# Editing a minibinder against a Duganella DUF3168 protein

The surface covered by the binder was mostly β-sheet, with loops at its edges, and it mixed exposed hydrophobic side chains with polar and charged ones. It belonged to a DUF3168 domain-containing protein from Duganella, and the sequence used may represent one domain of that protein. The binder was a helical miniprotein of 72 residues.

Target sequence: MSHDIARAAIETRLTAWAKARTPALPCAFGNTAYTPVTGQSYLQGDLLPASTLNPSQGGAHRRYIGLHQVSVRTPAGKGTTESAAISKAIEELFPCAITLQYGGINVHIDNTPSVAAGRPDGSFWLVPVTIKYRVEAFD

Starting binder sequence: GMSKFEKLAEELLELIENYDRDIEESARNLMEIIKSKPPVDQDFMLEKAIELVASMNPDLKDDMEEIVRKYQ

Folding the sequences together gives this model.
Amino acid sequence: MSHDIARAAIETRLTAWAKARTPALPCAFGNTAYTPVTGQSYLQGDLLPASTLNPSQGGAHRRYIGLHQVSVRTPAGKGTTESAAISKAIEELFPCAITLQYGGINVHIDNTPSVAAGRPDGSFWLVPVTIKYRVEAFD
Amino acid sequence: GMSKFEKLAEELLELIENYDRDIEESARNLMEIIKSKPPVDQDFMLEKAIELVASMNPDLKDDMEEIVRKYQ
């Protein structure tokens, strides 16, 4: 489904960056068994698909719109330098108007990701980063 | 009894239904997903969901923001 394609496109790009990073950054995306470790930074991903829209009356044009929220978790009490660096890297991975390709499908990222204010969450400092996506499909 | 989030979501969905029934199902699906997430995530997810709905129908933006302020 095109929401699943959007998820795959975004998470593949994030995972490629996270694995190439030094140190590597664990990613808890989708149906992935990852247990957070106190003191170890990681990314969590959540998909918030909106319903499919039909801009044309006959339904030949379908528009899939939604959000991919990336939760940047870094150790609490250790300042914000790492969290800021990770958040900035995510912004740079998804520059305004980039088009991602996955399985022959275009996934449009119309806006730079939105980085929210950090907040505590248990043993972690949490920075939410939101990526809005749009997929257009035509029969 | 309904939680604070559930009361807020219900009021938002009523507004959306009255203005634009075509996007009401989309907004309902978003609220159900957000309801399933840990409370620490819900406020930020809701804020971004409202921005997404406003991008679909800008006439809703100010009224949705007013509703959110009631629950702050």

All structures were predicted, and the effects of edits were inferred from those models, not measured. Each step was made on the best design so far, called the parent, and compared with it.

At the start, the binder's second helix laid Leu30, Ile33 and Ile34 against target Leu48, while Ser26 hydrogen-bonded to the backbone of target Ser51. In the following loop, binder Lys37 formed a salt bridge with target Asp46. The third helix crossed the sheet, from Val40 beside target Asp121 to Met56 beside target Leu53.

## The strands around target Leu48 and Leu67

Step 1, K37Y+L52H, ranked far below the parent. The model could not place this variant reliably, so only the old contacts offered clues. Tyrosine could not reproduce the salt bridge from binder Lys37 to target Asp46. Histidine put a polar ring where binder Leu52 had rested on target Ile65, Gly66, Leu67 and Lys132. Either change could have been costly.

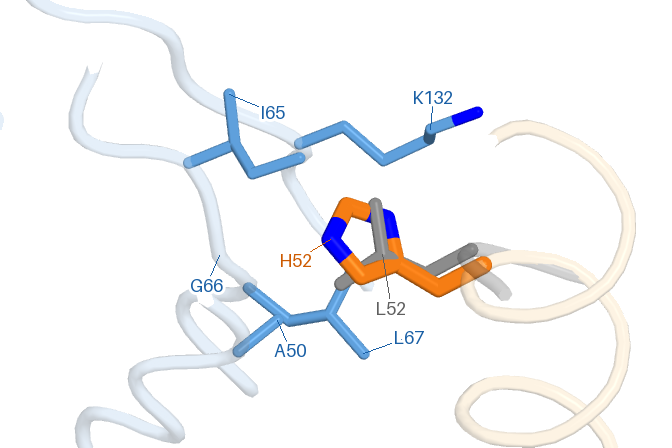
The L52H edit near target Ile65, Gly66, Leu67 and Lys132, with the old side chain in gray, the new one in orange and target residues in blue. Each close-up shows one of several predicted models, with close polar atoms joined by dashes; the text follows the consensus of the predictions, so the two can differ.

In step 2, S26T+L30E+L52I was predicted to destabilize the complex severely. Again the binder's position was uncertain. Binder Leu30 had covered target Leu48 and Ala50, a nonpolar patch that would poorly accommodate a charged glutamate. The other edits added branching close to the backbone, which helices tend to disfavor, at Ser26 beside target Ser51 and at Leu52 over target Leu67.

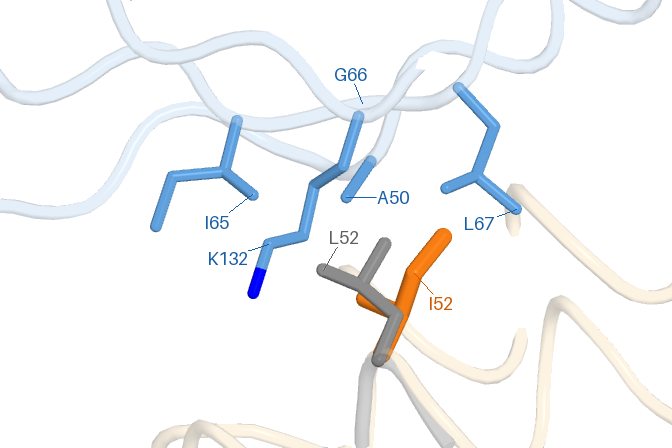
The L52I edit, with the variant laid onto the parent's pose, beside target Ala50, Ile65, Gly66, Leu67 and Lys132.

With K48N+L52H in step 3, the modelled interaction got weaker. Binder Lys48 had hydrogen-bonded to target Ser114 and leaned on Thr130, whereas the shorter asparagine bonded to Gln69 and Thr130. Binder His52 touched only target Ala50, giving up the leucine's seat on the strands. Binder Phe44 gained target Leu126, but Ser26 no longer rested against target Ser51. The new hydrogen bonds apparently did not make up for what was lost, and the starting design remained the parent.

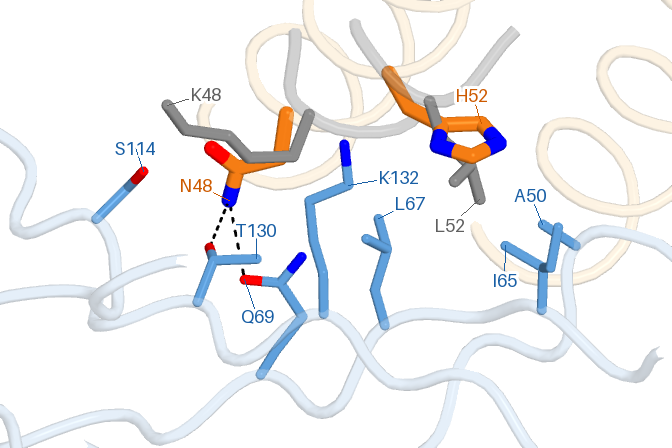
The K48N and L52H edits among target Ala50, Ile65, Leu67, Gln69, Ser114, Thr130 and Lys132.

## The two ends of the binder's third helix

Step 4, Y19R+D41L, ranked higher than the parent. Binder Asp41 had formed a salt bridge with target Arg73, but it also sat near the like charge of target Asp46. Leucine removed both interactions and settled against target Leu126 and Pro128. Nearby, binder Val40 gained contact with target Arg119 and Leu126, and Phe44 with target Ala116.

Trading a mixed electrostatic environment for hydrophobic contact was a plausible explanation. Binder position 19 stayed off the interface with either side chain, though an indirect contribution could not be excluded. Both edits were carried forward.

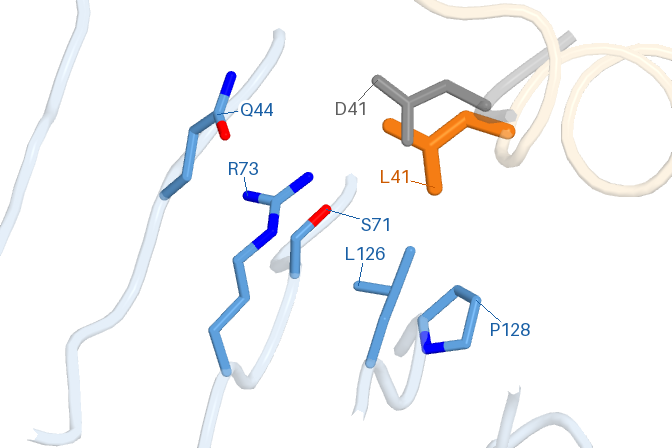
The D41L edit beside target Gln44, Ser71, Arg73, Leu126 and Pro128.

A49Y+L52I, in step 5, made the modelled interaction much weaker. Binder Ile52 touched the same target residues as the leucine had. Binder Ala49 had only grazed target Leu67, and the much larger tyrosine reached target Ala50. Along the second helix, Ser26, Ile33 and Ile34 lost contact with target Ala50, Pro49 and Leu48, respectively. The ring may have wedged that helix away, although the isoleucine could have shared the blame.

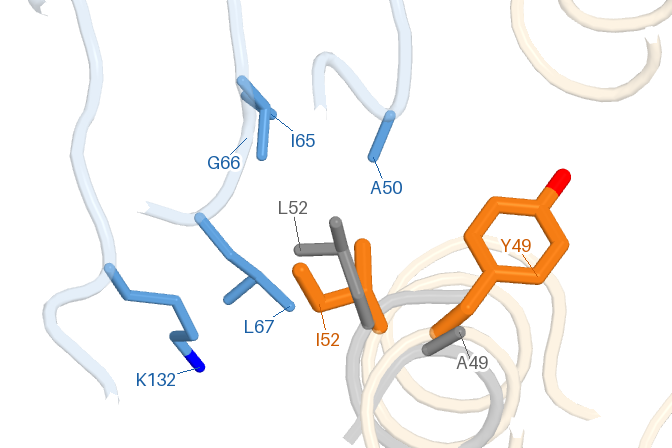
The A49Y and L52I edits near target Ala50, Ile65, Gly66, Leu67 and Lys132.

Step 6 combined L41D+K48R+I50V and was predicted to destabilize the complex. Restoring binder Asp41 brought back the salt bridge to target Arg73 and the closeness to Asp46. It also undid the contacts of binder Val40 with target Arg119 and Phe44 with target Ala116. Binder Arg48 kept target Thr130 but lacked the hydrogen bond to Ser114, and position 50 remained off the interface. This mirror image of step 4 supported leucine at position 41 without isolating its effect.

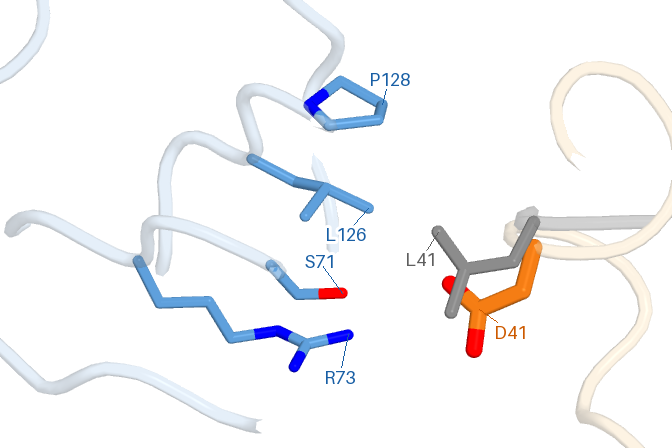
The L41D edit next to target Ser71, Arg73, Leu126 and Pro128.

## The edge strand and its adjoining loop

In step 7, S26K+D43Q ranked lower than the parent. Binder Ser26 had been hydrogen-bonding to the backbone of target Ala50, a job suited to a short hydroxyl side chain. Lysine still touched target Ser51 but made no such bond. Binder position 43 had no lasting target contact before or after. Although binder Met56 gained target Ala50, Ile34 lost Leu48, Met45 lost Asp46 and Leu52 lost Lys132, suggesting a small shift across the interface.

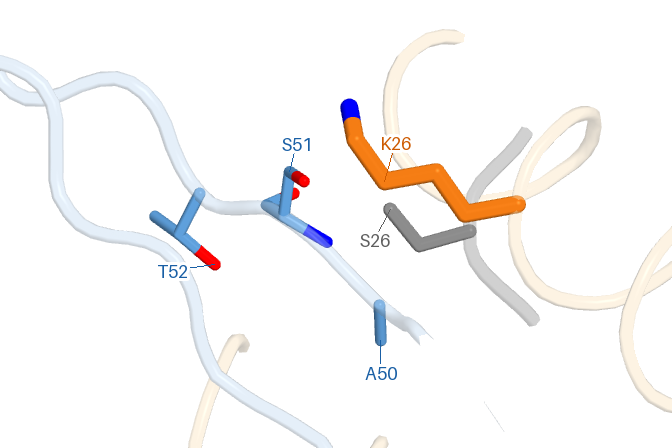
The S26K edit by target Ala50, Ser51 and Thr52.

The modelled interaction weakened sharply with I33V+L41F+M45Y in step 8. No dependable binding arrangement emerged. In the parent, binder Ile33 had touched target Leu48 and Pro49, Leu41 had touched Leu126 and Pro128, and Met45 had stretched across Asp46, Leu48 and Gln69. All the replacements retained hydrophobic character, so shape was the likelier problem: valine shortened one side chain, while rigid rings replaced more adaptable ones.

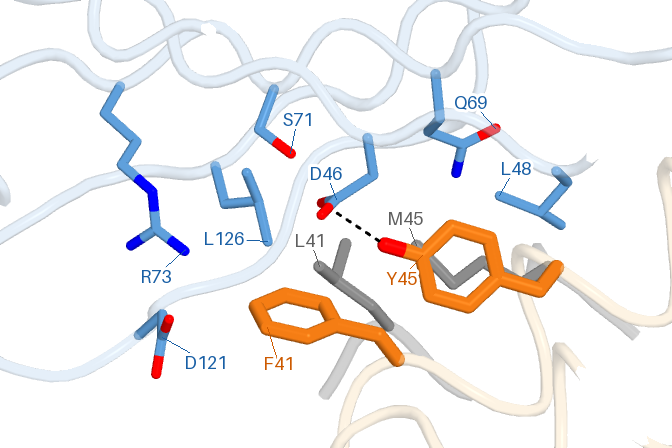
The L41F and M45Y edits amid target Asp46, Leu48, Gln69, Arg73 and Leu126.

Step 9, I33V+M56V, was predicted to make the complex less stable. One carbon shorter than isoleucine, binder Val33 kept target Leu48 but no longer reached Pro49. Binder Met56 had only brushed target Ala50 and Ser51, and its replacement met Leu53. Binder Ser26, Met45 and Lys48 also lost contact with target Ala50, Asp46 and Thr130, respectively. Isoleucine's extra reach may have helped seat the second helix. The parent was still the design from step 4.

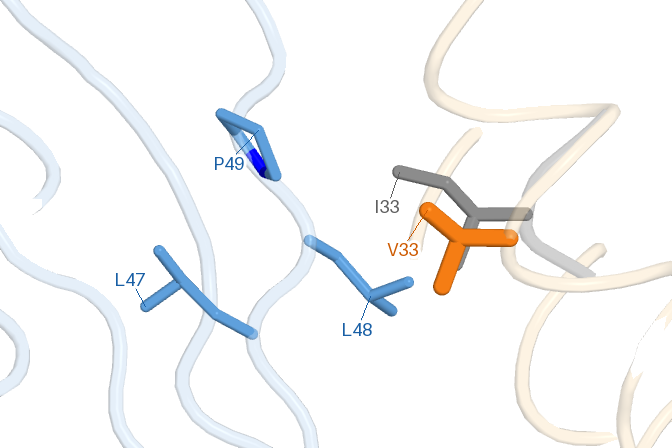
The I33V edit alongside target Leu47, Leu48 and Pro49.

## Binder positions away from the target

With G1S+K35A+V53I in step 10, the modelled interaction got stronger. None of these binder positions held a persistent contact with the target, before or after, so the contacts did not explain the result. Alanine favors helices, and isoleucine is somewhat better suited to them than valine, so an effect on the binder's own fold was possible. All three edits passed into the new parent.

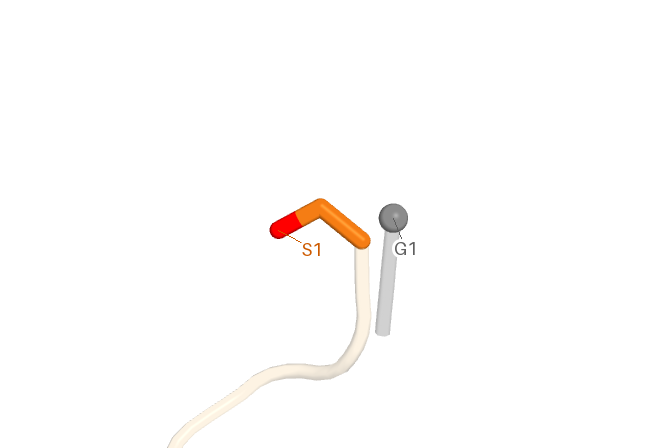
The G1S edit, with no target residue near enough to be drawn.

Step 11, R21P+M31F, left the ranking essentially unchanged. Both positions were on the binder's second helix, and neither engaged the target in its old or new form. Binder Phe44 lost a contact with target Thr130 at no evident cost. The parent was kept.

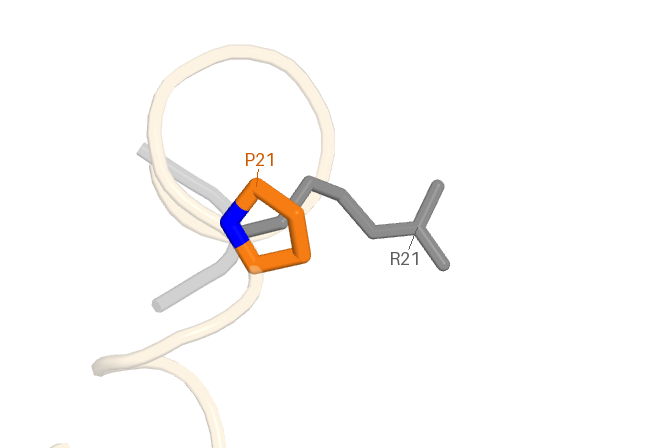
The R21P edit, too far from the target for any of its residues to appear.

## The central sheet and its polar rim

L30N+K37A+L52N, in step 12, was predicted to destabilize the complex greatly. Binder Asn30 kept target Leu48 and hydrogen-bonded to the backbone of Pro49. Binder Asn52 bonded to target Lys132 and retained Ala50 and Leu67, but left Ile65 and Gly66. Alanine at binder position 37 abolished the salt bridge to target Asp46, and Ser26, Ile33 and Ile34 also lost contacts. As in step 3, fresh hydrogen bonds seemed a poor exchange for the contacts they displaced.

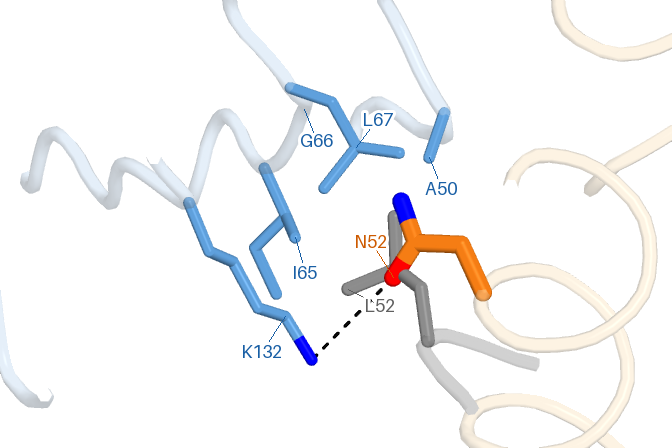
The L52N edit facing target Ala50, Ile65, Gly66, Leu67 and Lys132.

Step 13, L52F+M56V, ranked much lower than the parent. Binder Phe52 touched target Ala50 and Ile65 but missed Gly66, Leu67 and Lys132, while Val56 gave up the methionine's glancing contact with target Ser51. Farther away, binder Val40 lost a backbone hydrogen bond to target Arg119, Ser26 lost contact with Ser51, and Phe44 with Thr130. Hydrophobicity alone did not appear sufficient at position 52, where a flat ring fitted differently from leucine.

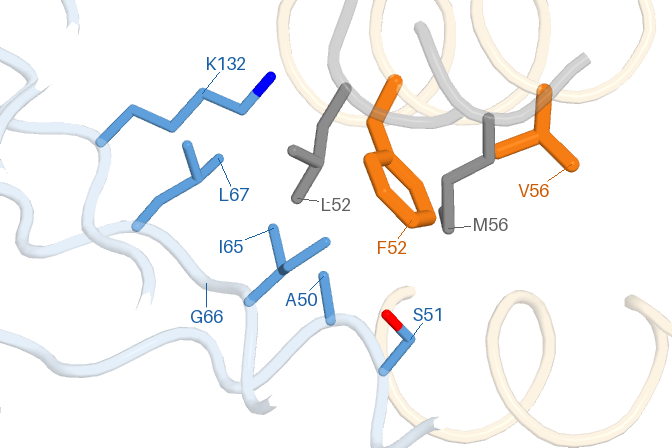
The L52F and M56V edits near target Ala50, Ser51, Ile65, Leu67 and Lys132.

In step 14, L41M+M45V weakened the modelled interaction considerably. Binder Met41 kept target Leu126 but exchanged Pro128 for Gln69. The short Val45 reached only target Gln69, abandoning Asp46 and Leu48. Binder Ile33, Ile34 and Val40 also lost contacts. Together with step 8, this suggested that position 45 benefited from a long, flexible side chain, though position 41 had changed both times.

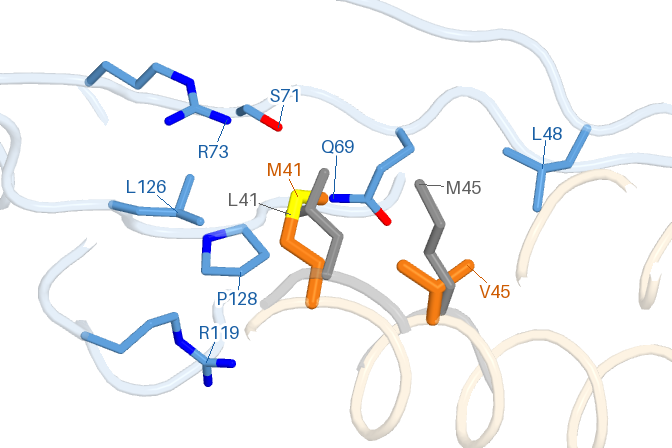
The L41M and M45V edits among target Leu48, Gln69, Arg73, Leu126 and Pro128.

A large destabilization was predicted for step 15, K37P+V40I. Proline removed the salt bridge from binder Lys37 to target Asp46 and would have restricted the loop's backbone. Binder Ile40 kept target Arg119 and Leu126 and added Asp121, but lacked the backbone hydrogen bond to Arg119. Binder Ile34, Phe44 and Leu52 lost contacts too. Tyrosine, alanine and proline at position 37 had now all accompanied steep drops, consistent with a need for the positive charge.

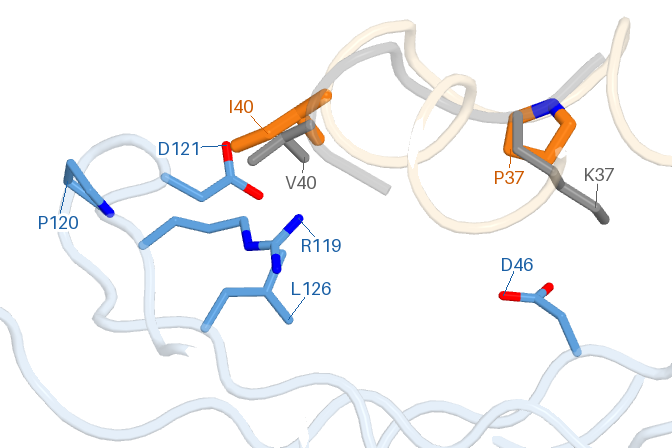
The K37P and V40I edits near target Asp46, Arg119, Pro120, Asp121 and Leu126.

Step 16, K48Q+L52Q, fell far down the ranking. Binder Gln48 lost the hydrogen bond to target Ser114 and only skimmed Leu67, Thr130 and Lys132. Binder Gln52 retained just target Ala50 and Leu67. A salt bridge appeared between binder Glu51 and target Lys132, but Ile33, Val40 and Phe44 each lost an interaction. Glutamine seemed to supply neither the lysine's reach nor the leucine's nonpolar tip.

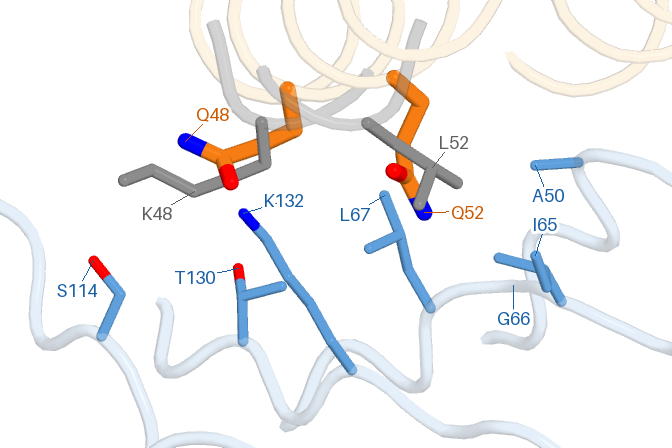
The K48Q and L52Q edits beside target Ile65, Leu67, Ser114, Thr130 and Lys132.

## The binder's first and second helices

Step 17, A9L+R21P, was predicted to stabilize the complex. Neither position made a regular contact with the target, and binder Leu41 even lost its contact with target Pro128, so the interface offered no explanation. R21P had made no apparent difference alongside M31F in step 11. That hinted at a role for Leu9, perhaps within the binder's fold, but neither edit was tested alone. Both were retained.

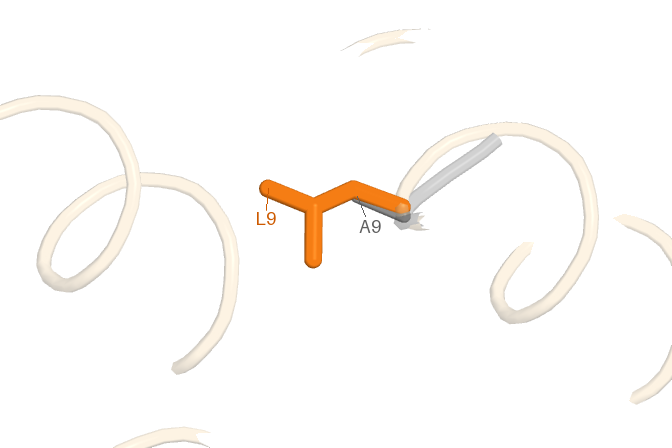
The A9L edit, with no target residue within drawing distance.

## The complex as a whole

The best design came from step 17 and carried G1S+A9L+Y19R+R21P+K35A+D41L+V53I. It ranked far above the starting design, and its interface was predicted with confidence. Of the edited positions, only 41 directly touched the target. In this model, binder Asn29 also hydrogen-bonded to target Ser51, and Asp43 formed a salt bridge with target Arg119.

Final binder sequence: SMSKFEKLLEELLELIENRDPDIEESARNLMEIIASKPPVLQDFMLEKAIELIASMNPDLKDDMEEIVRKYQ

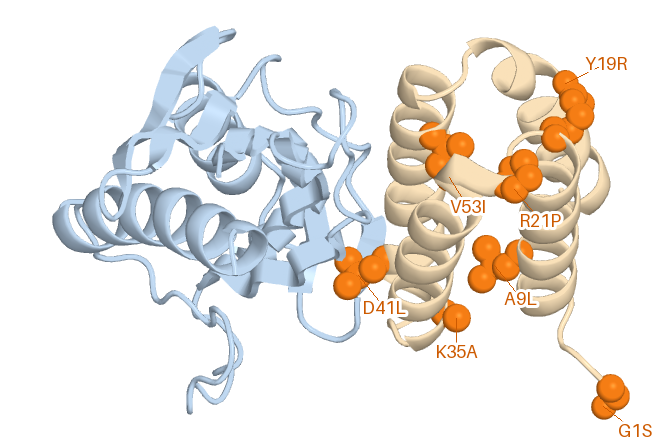
The whole final complex, with the target in pale blue, the binder in pale orange and side chains that differ from the start as orange spheres.

## What the target wanted from a binder

The predictions favored closely fitted hydrophobic side chains across the sheet, although every step combined edits and single-position preferences remained inferences. Binder Leu30, Ile33 and Ile34 covered target Leu48, with the flexible Met45 joining them. Binder Val40 and Leu41 met target Leu126, and Phe44 lay over Ala116 and Pro128. Binder Leu52 sat on target Ile65, Gly66, Leu67 and Lys132, and every variant that replaced it ranked lower, whether the substitute was polar, aromatic or isoleucine.

Around this core, the models favored a small hydrogen-bonding Ser26 at the target's Ala50–Ser51 loop, a positive Lys37 opposite target Asp46, and a long Lys48 reaching target Ser114. They argued against polar residues at binder positions 30 and 52, aspartate at 41, shortened side chains at 33 and 45, and aromatic rings at 41, 45 and 49. They favored keeping that interface intact while exploring binder positions away from the target.